# Fitting a nanobody to an Aquimarina heavy-metal-associated domain

How can a binder cover nonpolar side chains without stranding the charges beside them? This site on a heavy-metal-associated domain-containing protein from Aquimarina mixes both across a strand, a loop and a helix, and any charge taken out of water needs a new partner.

Target sequence: MKNVIRIIILLILFSCNHIKKEKRVLIQKKGDAVMVVNIPKAACKKCQRIIEEGLQNESGVQQSILDLHTKRLSVVYTPEETSSEILGTTIEKLAKQIPCK

Starting nanobody: QLQLVETGGGLVKPGGSLRLSCVVSGFSLTDYHMAWVRQAPGKELEWVSSINADLGLMYYEDSVKGRFTISTDNAKNTLYLQMSSLKPEDTAVYYCARTRHFSYSNLELFDHWGQGTQVTVSS

Folding the sequences together gives this model.
């Protein structure tokens, strides 16, 4: 009885941390730039998909990683193909589409 | 009358912290992108950080990310820059500015500027 209750309590505590740490790393080649945006509302994988997939459609974006623990979006881009102004406009359009509150 | 007034600058040792404030009047912070822009001695203006308070989005120049935090208090119509882990290269006059458009590199789109506050990081 007591051991089963302790196991159940441990499982409940363990399940409170559903979002895994981000294992992807940024790869910035020489000549590329990095743009960083904090998006406090980006709390779920659906928000991550909307932002990252939307950015993959943009010319000049080499990599985008939205870290769900830190709420930090990092975008690696080629300045000859795009700009922080273009990407910022796109990010703000995508941020209007996320369902997280 | 549109006004942007910066305060909170000063002399601080490396590794120290300061919080800059920008009290605005004549408009609501949530209607604009607000920014901090700095000018080091003998250097051009450099964008530091921006906030879209309506969408809750904060943007940082690469050299300040993780050390600086931009925020607003909409009830006080005040923009903040919390600076920590300050380095001598952070020495500059810091300005708050507003724009209707997202812009990092095109500072001409900022239509109103404060007078600036001096931050000096020195031993």
């Amino acid at each position: 009885m007591k051991n089963v209750i302790r196991i159940i309590i441990l499982l409940i505590l363990f399940s409170c941390n559903h979002i895994k740490k981000e294992k992807r790393v940024l790869i910035q080649k020489k000549g590329d730039a990095v743009m960083v945006v904090n998006i406090p509302k980006a709390a779920c994988k659906k928000c991550q998909r909307i932002i990252e997939e939307g950015l993959q459609n943009e010319s000049g974006v080499q990599q985008s990683i939205l870290d769900l623990h830190t709420k930090r979006l990092s975008v690696v881009y080629t300045p000859e193909e795009t700009s922080s102004e273009i990407l910022g406009t796109t990010i703000e359009k995508l941020a209007k589409q996320i369902p997280c509150k | 009358q549109l006004q942007l007034v910066e305060t909170g600058g000063g002399l601080v040792k490396p590794g120290g912290s300061l919080r800059l404030s920008c009290v605005v009047s004549g408009f609501s912070l949530t209607d604009y992108h607000m920014a901090w822009v700095r000018q080091a001695p003998g250097k051009e203006l450099e964008w530091v950080s921006s906030i879209n308070a309506d969408l809750g989005l904060m943007y940082y120049e690469d050299s300040v990310k993780g050390r600086f935090t931009i925020s607003t208090d909409n009830a006080k119509n005040t923009l903040y820059l919390q600076m920590s882990s300050l380095k001598p290269e952070d020495t500059a006059v810091y300005y708050c500015a507003r724009t209707r458009h997202f812009s990092y590199s095109n500072l001409e789109l900022f239509d109103h500027w404060g007078q600036g506050t001096q931050v000096t990081v020195s031993s």

All structures and binding outcomes here are predictions, with no measured affinities behind them. Residues are numbered sequentially along each chain, not by an antibody scheme. Each candidate is made from and compared with the parent sequence, the best design so far, and substitutions are always in the binder.

## G56I

G56 in CDR2 only grazes target N38, I39 and P40. What does isoleucine do here?

Prediction: Computed binding holds about level, and the parent sequence stays. I56 rests on target P40, but binder S105 loses its hydrogen bond to target E85, perhaps offsetting the new contact.

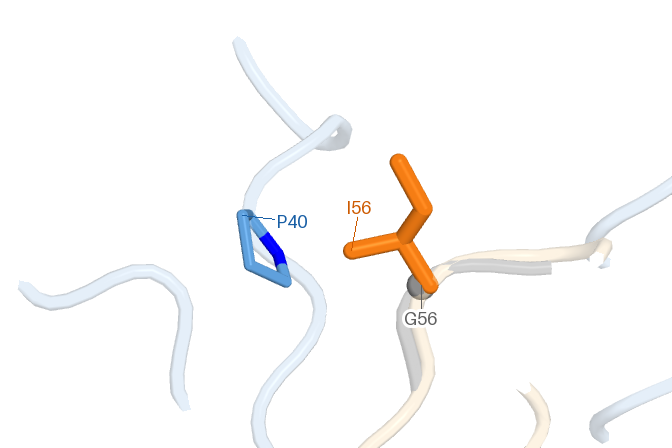
G56I beside target P40, with the old side chain gray, the new one orange and target residues blue. Here and below, any dashes link polar atoms that lie close in one sampled model; a bond that most other predictions lack is treated as absent in the text.

## L55R/Y59N

In CDR2, L55 lies against target E92 and K96, while Y59 covers target M35 and V37 and hydrogen-bonds to E92. What if both become more polar?

Prediction: Computed binding goes down sharply. No reliable pose emerges, possibly because both substitutions give up nonpolar packing.

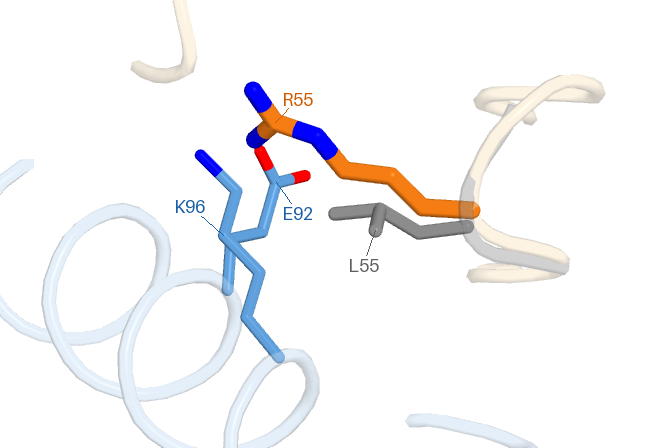
L55R overlaid on the parent's pose, with target E92 and K96.

## G56Y

How does tyrosine compare with the glycine that skims target N38, I39 and P40?

Prediction: Computed binding goes up, and G56Y joins the parent sequence. Y56 meets K41 in the target loop, plausibly because a flat ring suits lysine's long hydrocarbon stem.

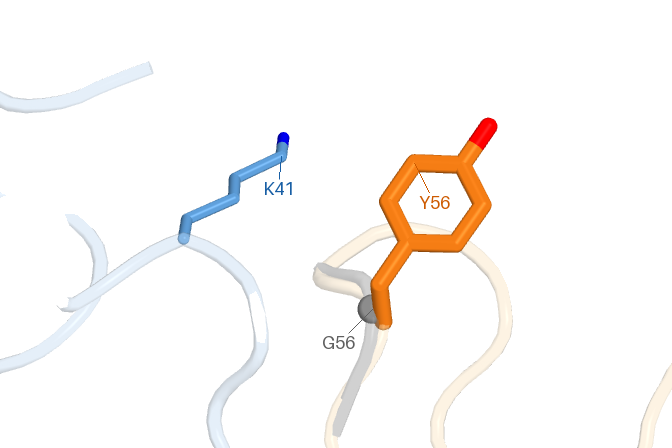
G56Y with target K41.

## N52Y/L57Q

N52 hydrogen-bonds to target E92, and its CDR2 neighbor L57 nestles among target I39, E92 and A95. What follows from tyrosine and glutamine?

Prediction: There is a large drop in computed binding, with no dependable pose. Tyrosine may crowd the helix, or glutamine may suit the leucine's partly oily surroundings poorly.

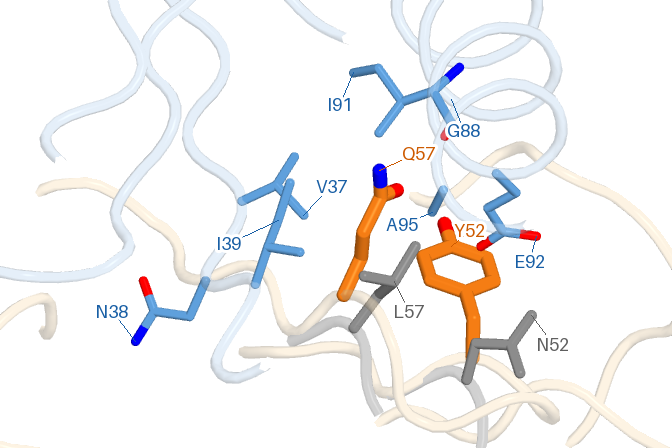
N52Y/L57Q overlaid on the parent's pose, near target I39, I91, E92 and A95.

## Y59E/F102M/S103Y

Y59 contacts target M35, V37 and E92. In CDR3, F102 touches target M35, E85 and G88, and S103 hydrogen-bonds to E85. What happens when all three change?

Prediction: Computed binding falls steeply, and the pose is uncertain. Binder E59 could repel target E92, although the substitutions cannot be judged separately.

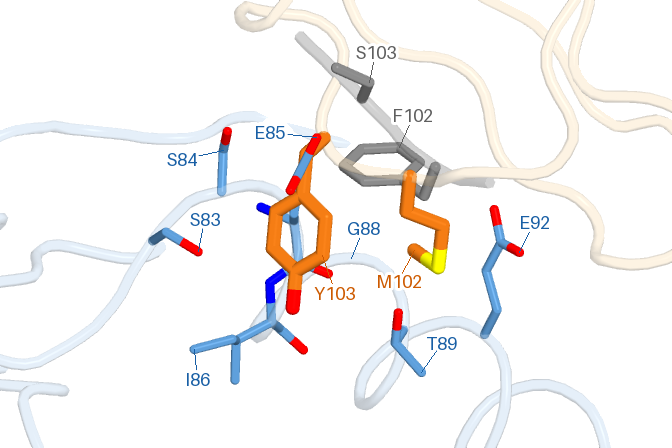
F102M/S103Y overlaid on the parent's pose, near target S84, E85, G88 and E92.

## H33F/S103P/Y104W

H33 in CDR1 hydrogen-bonds to target E92, S103 does so to target E85, and Y104 leans on target M35 and S84. How do less polar replacements fare?

Prediction: They send computed binding far down. No pose is trustworthy, but phenylalanine and proline cannot donate side-chain hydrogen bonds, which may leave the glutamates short of partners.

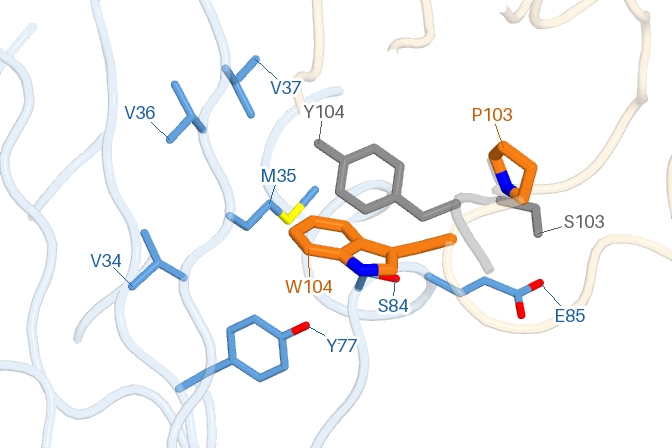
S103P/Y104W near target M35, V37, S84 and E85.

## S103H

What if S103, hydrogen-bonded to target E85, alone becomes histidine?

Prediction: Computed binding goes down. H103 touches E85 without the hydrogen bond, suggesting that contact alone does not replace a well-placed hydroxyl.

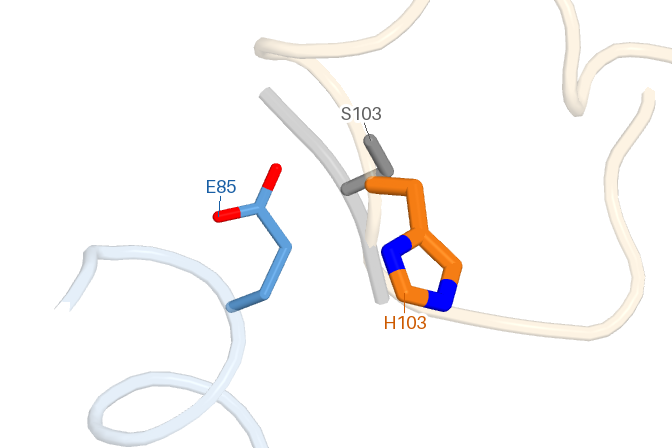
S103H with target E85.

## L55D/S103T

L55 rests against target E92 and K96, and S103 bonds to target E85. What do aspartate and threonine bring?

Prediction: A steep fall in computed binding follows, without a settled pose. Aspartate may repel E92, while threonine keeps a hydroxyl but adds a methyl group that might not fit.

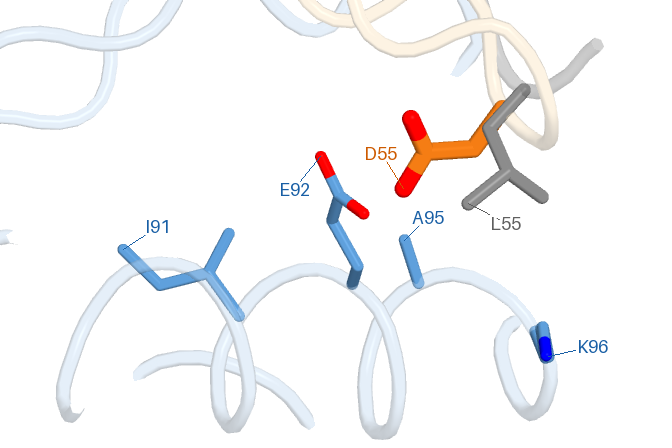
L55D overlaid on the parent's pose, with target I91, E92, A95 and K96.

## S103R

S103 offers target E85 a neutral hydrogen bond. How does positively charged arginine compare?

Prediction: Computed binding goes down a long way, and no convincing pose appears. Size and geometry probably matter more here than opposite charge.

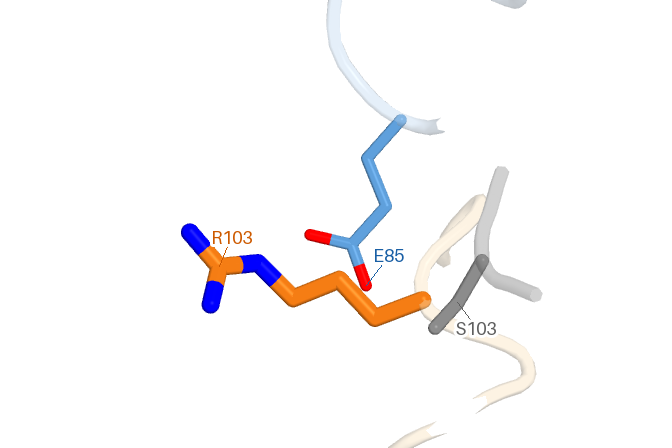
S103R with target E85.

## F102Y

The ring of F102 lies on target M35, E85 and G88. What does adding a hydroxyl do?

Prediction: It lowers computed binding greatly. Y102 lies against target E92 instead, and binder H33 loses its packing there. The hydroxyl may fit poorly in the original spot, displacing the ring.

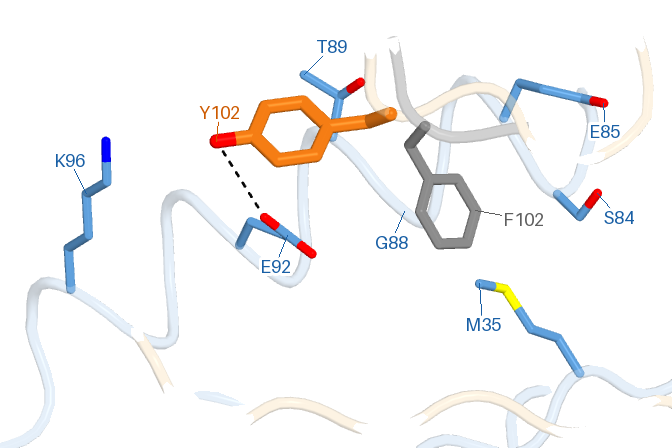
F102Y among target M35, E85, G88 and E92.

## H101T/F102G/L109E

In CDR3, H101 and L109 make no lasting target contact, whereas F102 meets target M35, E85 and G88. What comes of replacing all three?

Prediction: Computed binding declines. None of the new residues holds a target contact, and binder H33 stops packing against target E92. Losing the phenyl ring is a likely contributor, though it is not isolated here.

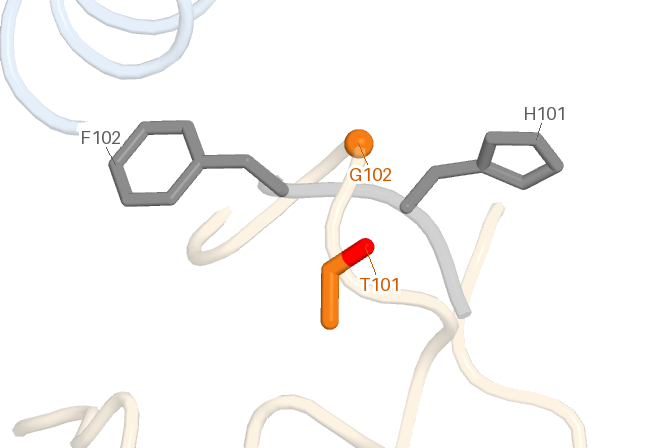
H101T/F102G with the parent overlaid on the new pose and no target residue close enough to draw.

## H33Y/Y104N

H33 touches and hydrogen-bonds to target E92, while Y104 sits against target M35 and S84. What happens with tyrosine and asparagine in their places?

Prediction: Computed binding goes up greatly, and both substitutions enter the parent sequence. Y33 keeps both interactions with E92, and N104 hydrogen-bonds to S84. Binder L57 shifts from target A95 to I91, and binder N52 lets go of E92. Better-placed polar groups may explain the gain, but neither substitution can be credited alone.

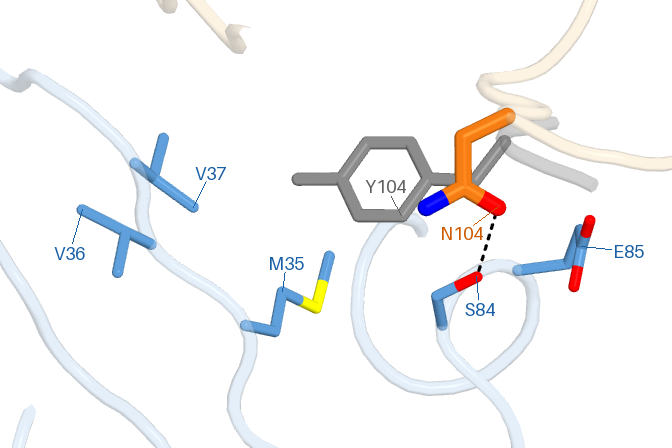
Y104N near target M35, S84 and E85.

## D54Q/Y59F/S103K

D54 in CDR2 brushes target K41, Y59 covers target M35 and V37, and S103 bonds to target E85. How does this trio of substitutions fare?

Prediction: Computed binding goes down. F59 preserves the packing, Q54 has no stable contact, and K103 scarcely reaches E85. Other contacts shift, with several gained, so the lost serine hydrogen bond is a plausible but unproven cause.

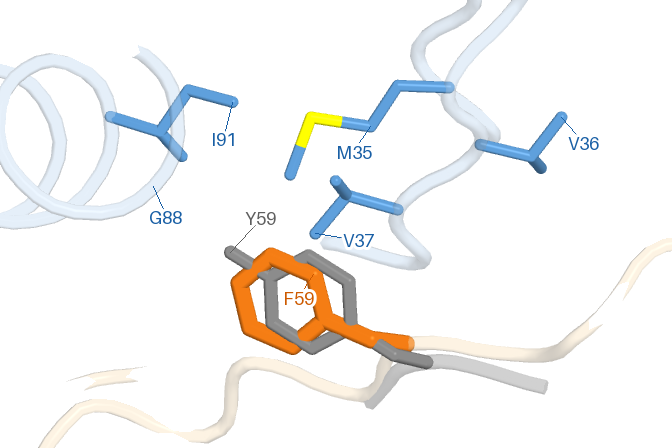
Y59F near target M35, V37, G88 and I91.

## Y56G/M58L/H101K

Y56 now rests on target P40. M58 touches target N38 and P40 and pairs its backbone with that of N38, while H101 has no persistent contact. What is the effect of changing them together?

Prediction: Computed binding rises, and this candidate becomes the parent sequence, undoing G56Y. L58 keeps the backbone pairing and the P40 contact, G56 skims the target loop, and K101 makes no steady contact. Binder D54 gains a backbone hydrogen bond to target K41, perhaps allowed by glycine's flexibility, but the contacts do not reveal which substitution helps.

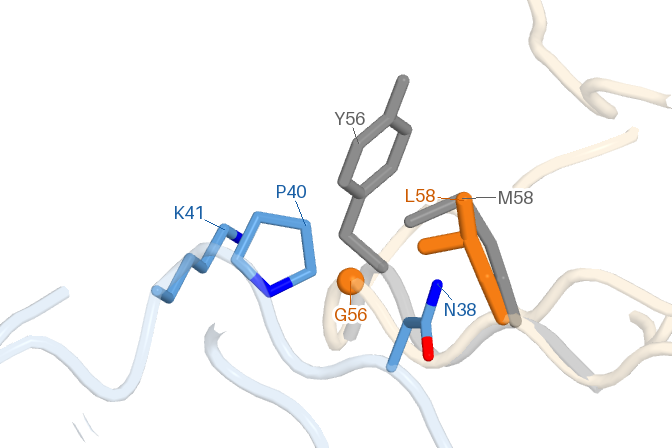
Y56G/M58L with target N38, P40 and K41.

## L55R/F102T/S103K

L55 contacts target E92 and K96, F102 now covers target M35 and S84, and S103 bonds to target E85. What do two positive charges and a threonine do?

Prediction: Computed binding drops heavily, leaving no reliable pose. Lost packing and the missing serine hydroxyl could both contribute.

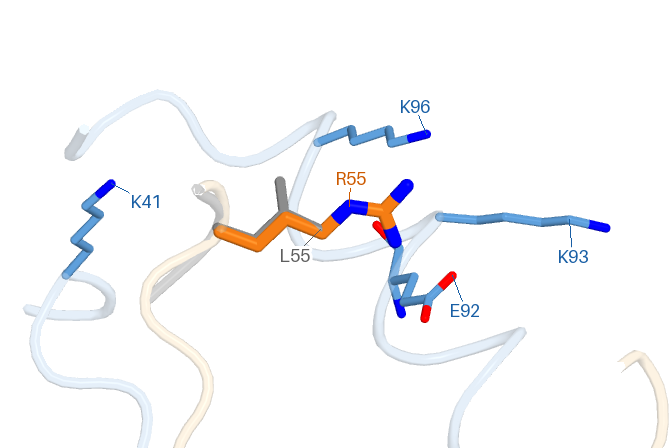
L55R overlaid on the parent's pose, with target K41, E92, K93 and K96.

## Y33K/S105N

Y33 hydrogen-bonds to target E92, and S105 in CDR3 to target E85. How do lysine and asparagine compare?

Prediction: Computed binding goes far down. K33 forms a salt bridge with E92, but N105 loses hold of E85, and among other shifts, binder S103 and D54 lose their hydrogen bonds to the target. The new charge pair apparently cannot make up for that disruption.

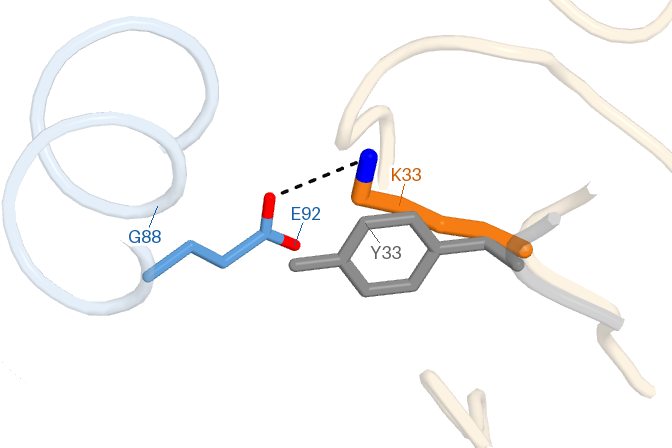
Y33K with target G88 and E92.

## H33Y/M58L/H101K/Y104N

Which design ranks highest overall? It is the Y56G/M58L/H101K candidate, which differs from the start by H33Y/M58L/H101K/Y104N and has far stronger computed binding.

Final sequence: QLQLVETGGGLVKPGGSLRLSCVVSGFSLTDYYMAWVRQAPGKELEWVSSINADLGLLYYEDSVKGRFTISTDNAKNTLYLQMSSLKPEDTAVYYCARTRKFSNSNLELFDHWGQGTQVTVSS

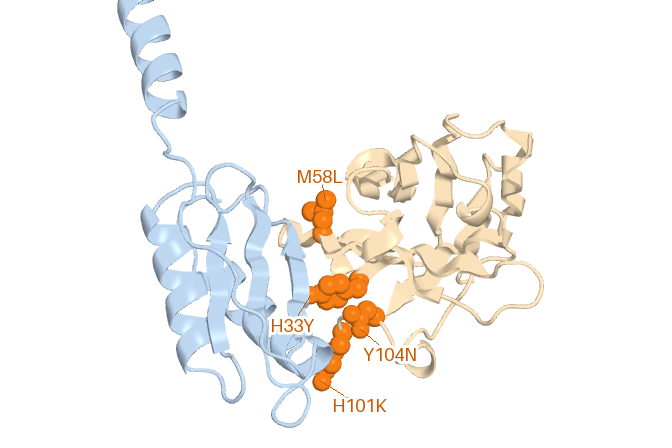
The final complex, with the target pale blue, the binder pale orange and side chains that differ from the start as orange spheres.

What does this target want from a binder? The predictions favor nonpolar packing alongside neutral hydrogen-bond donors. In CDR2, L55 lies against target E92 and K96, L57 against target I39 and I91, and Y59 over target M35 and V37. Binder L58 pairs backbones with target N38, binder D54 makes a backbone hydrogen bond with target K41, and framework K65 touches target V36.

Along the target helix, the favored partners are a tyrosine at binder position 33 for E92, small serines at 103 and 105 for E85, and an asparagine at 104 for S84. Binder position 102 does best as phenylalanine, covering target M35 and S84.

The clearest things to avoid, each tested alone, are a ring hydroxyl at 102 and bulky replacements for S103. Charged or strongly polar residues at 55, 57 and 59 also accompany large predicted losses, though they appear only in combinations. Despite the site's glutamates, no candidate that places lysine or arginine beside them improves computed binding.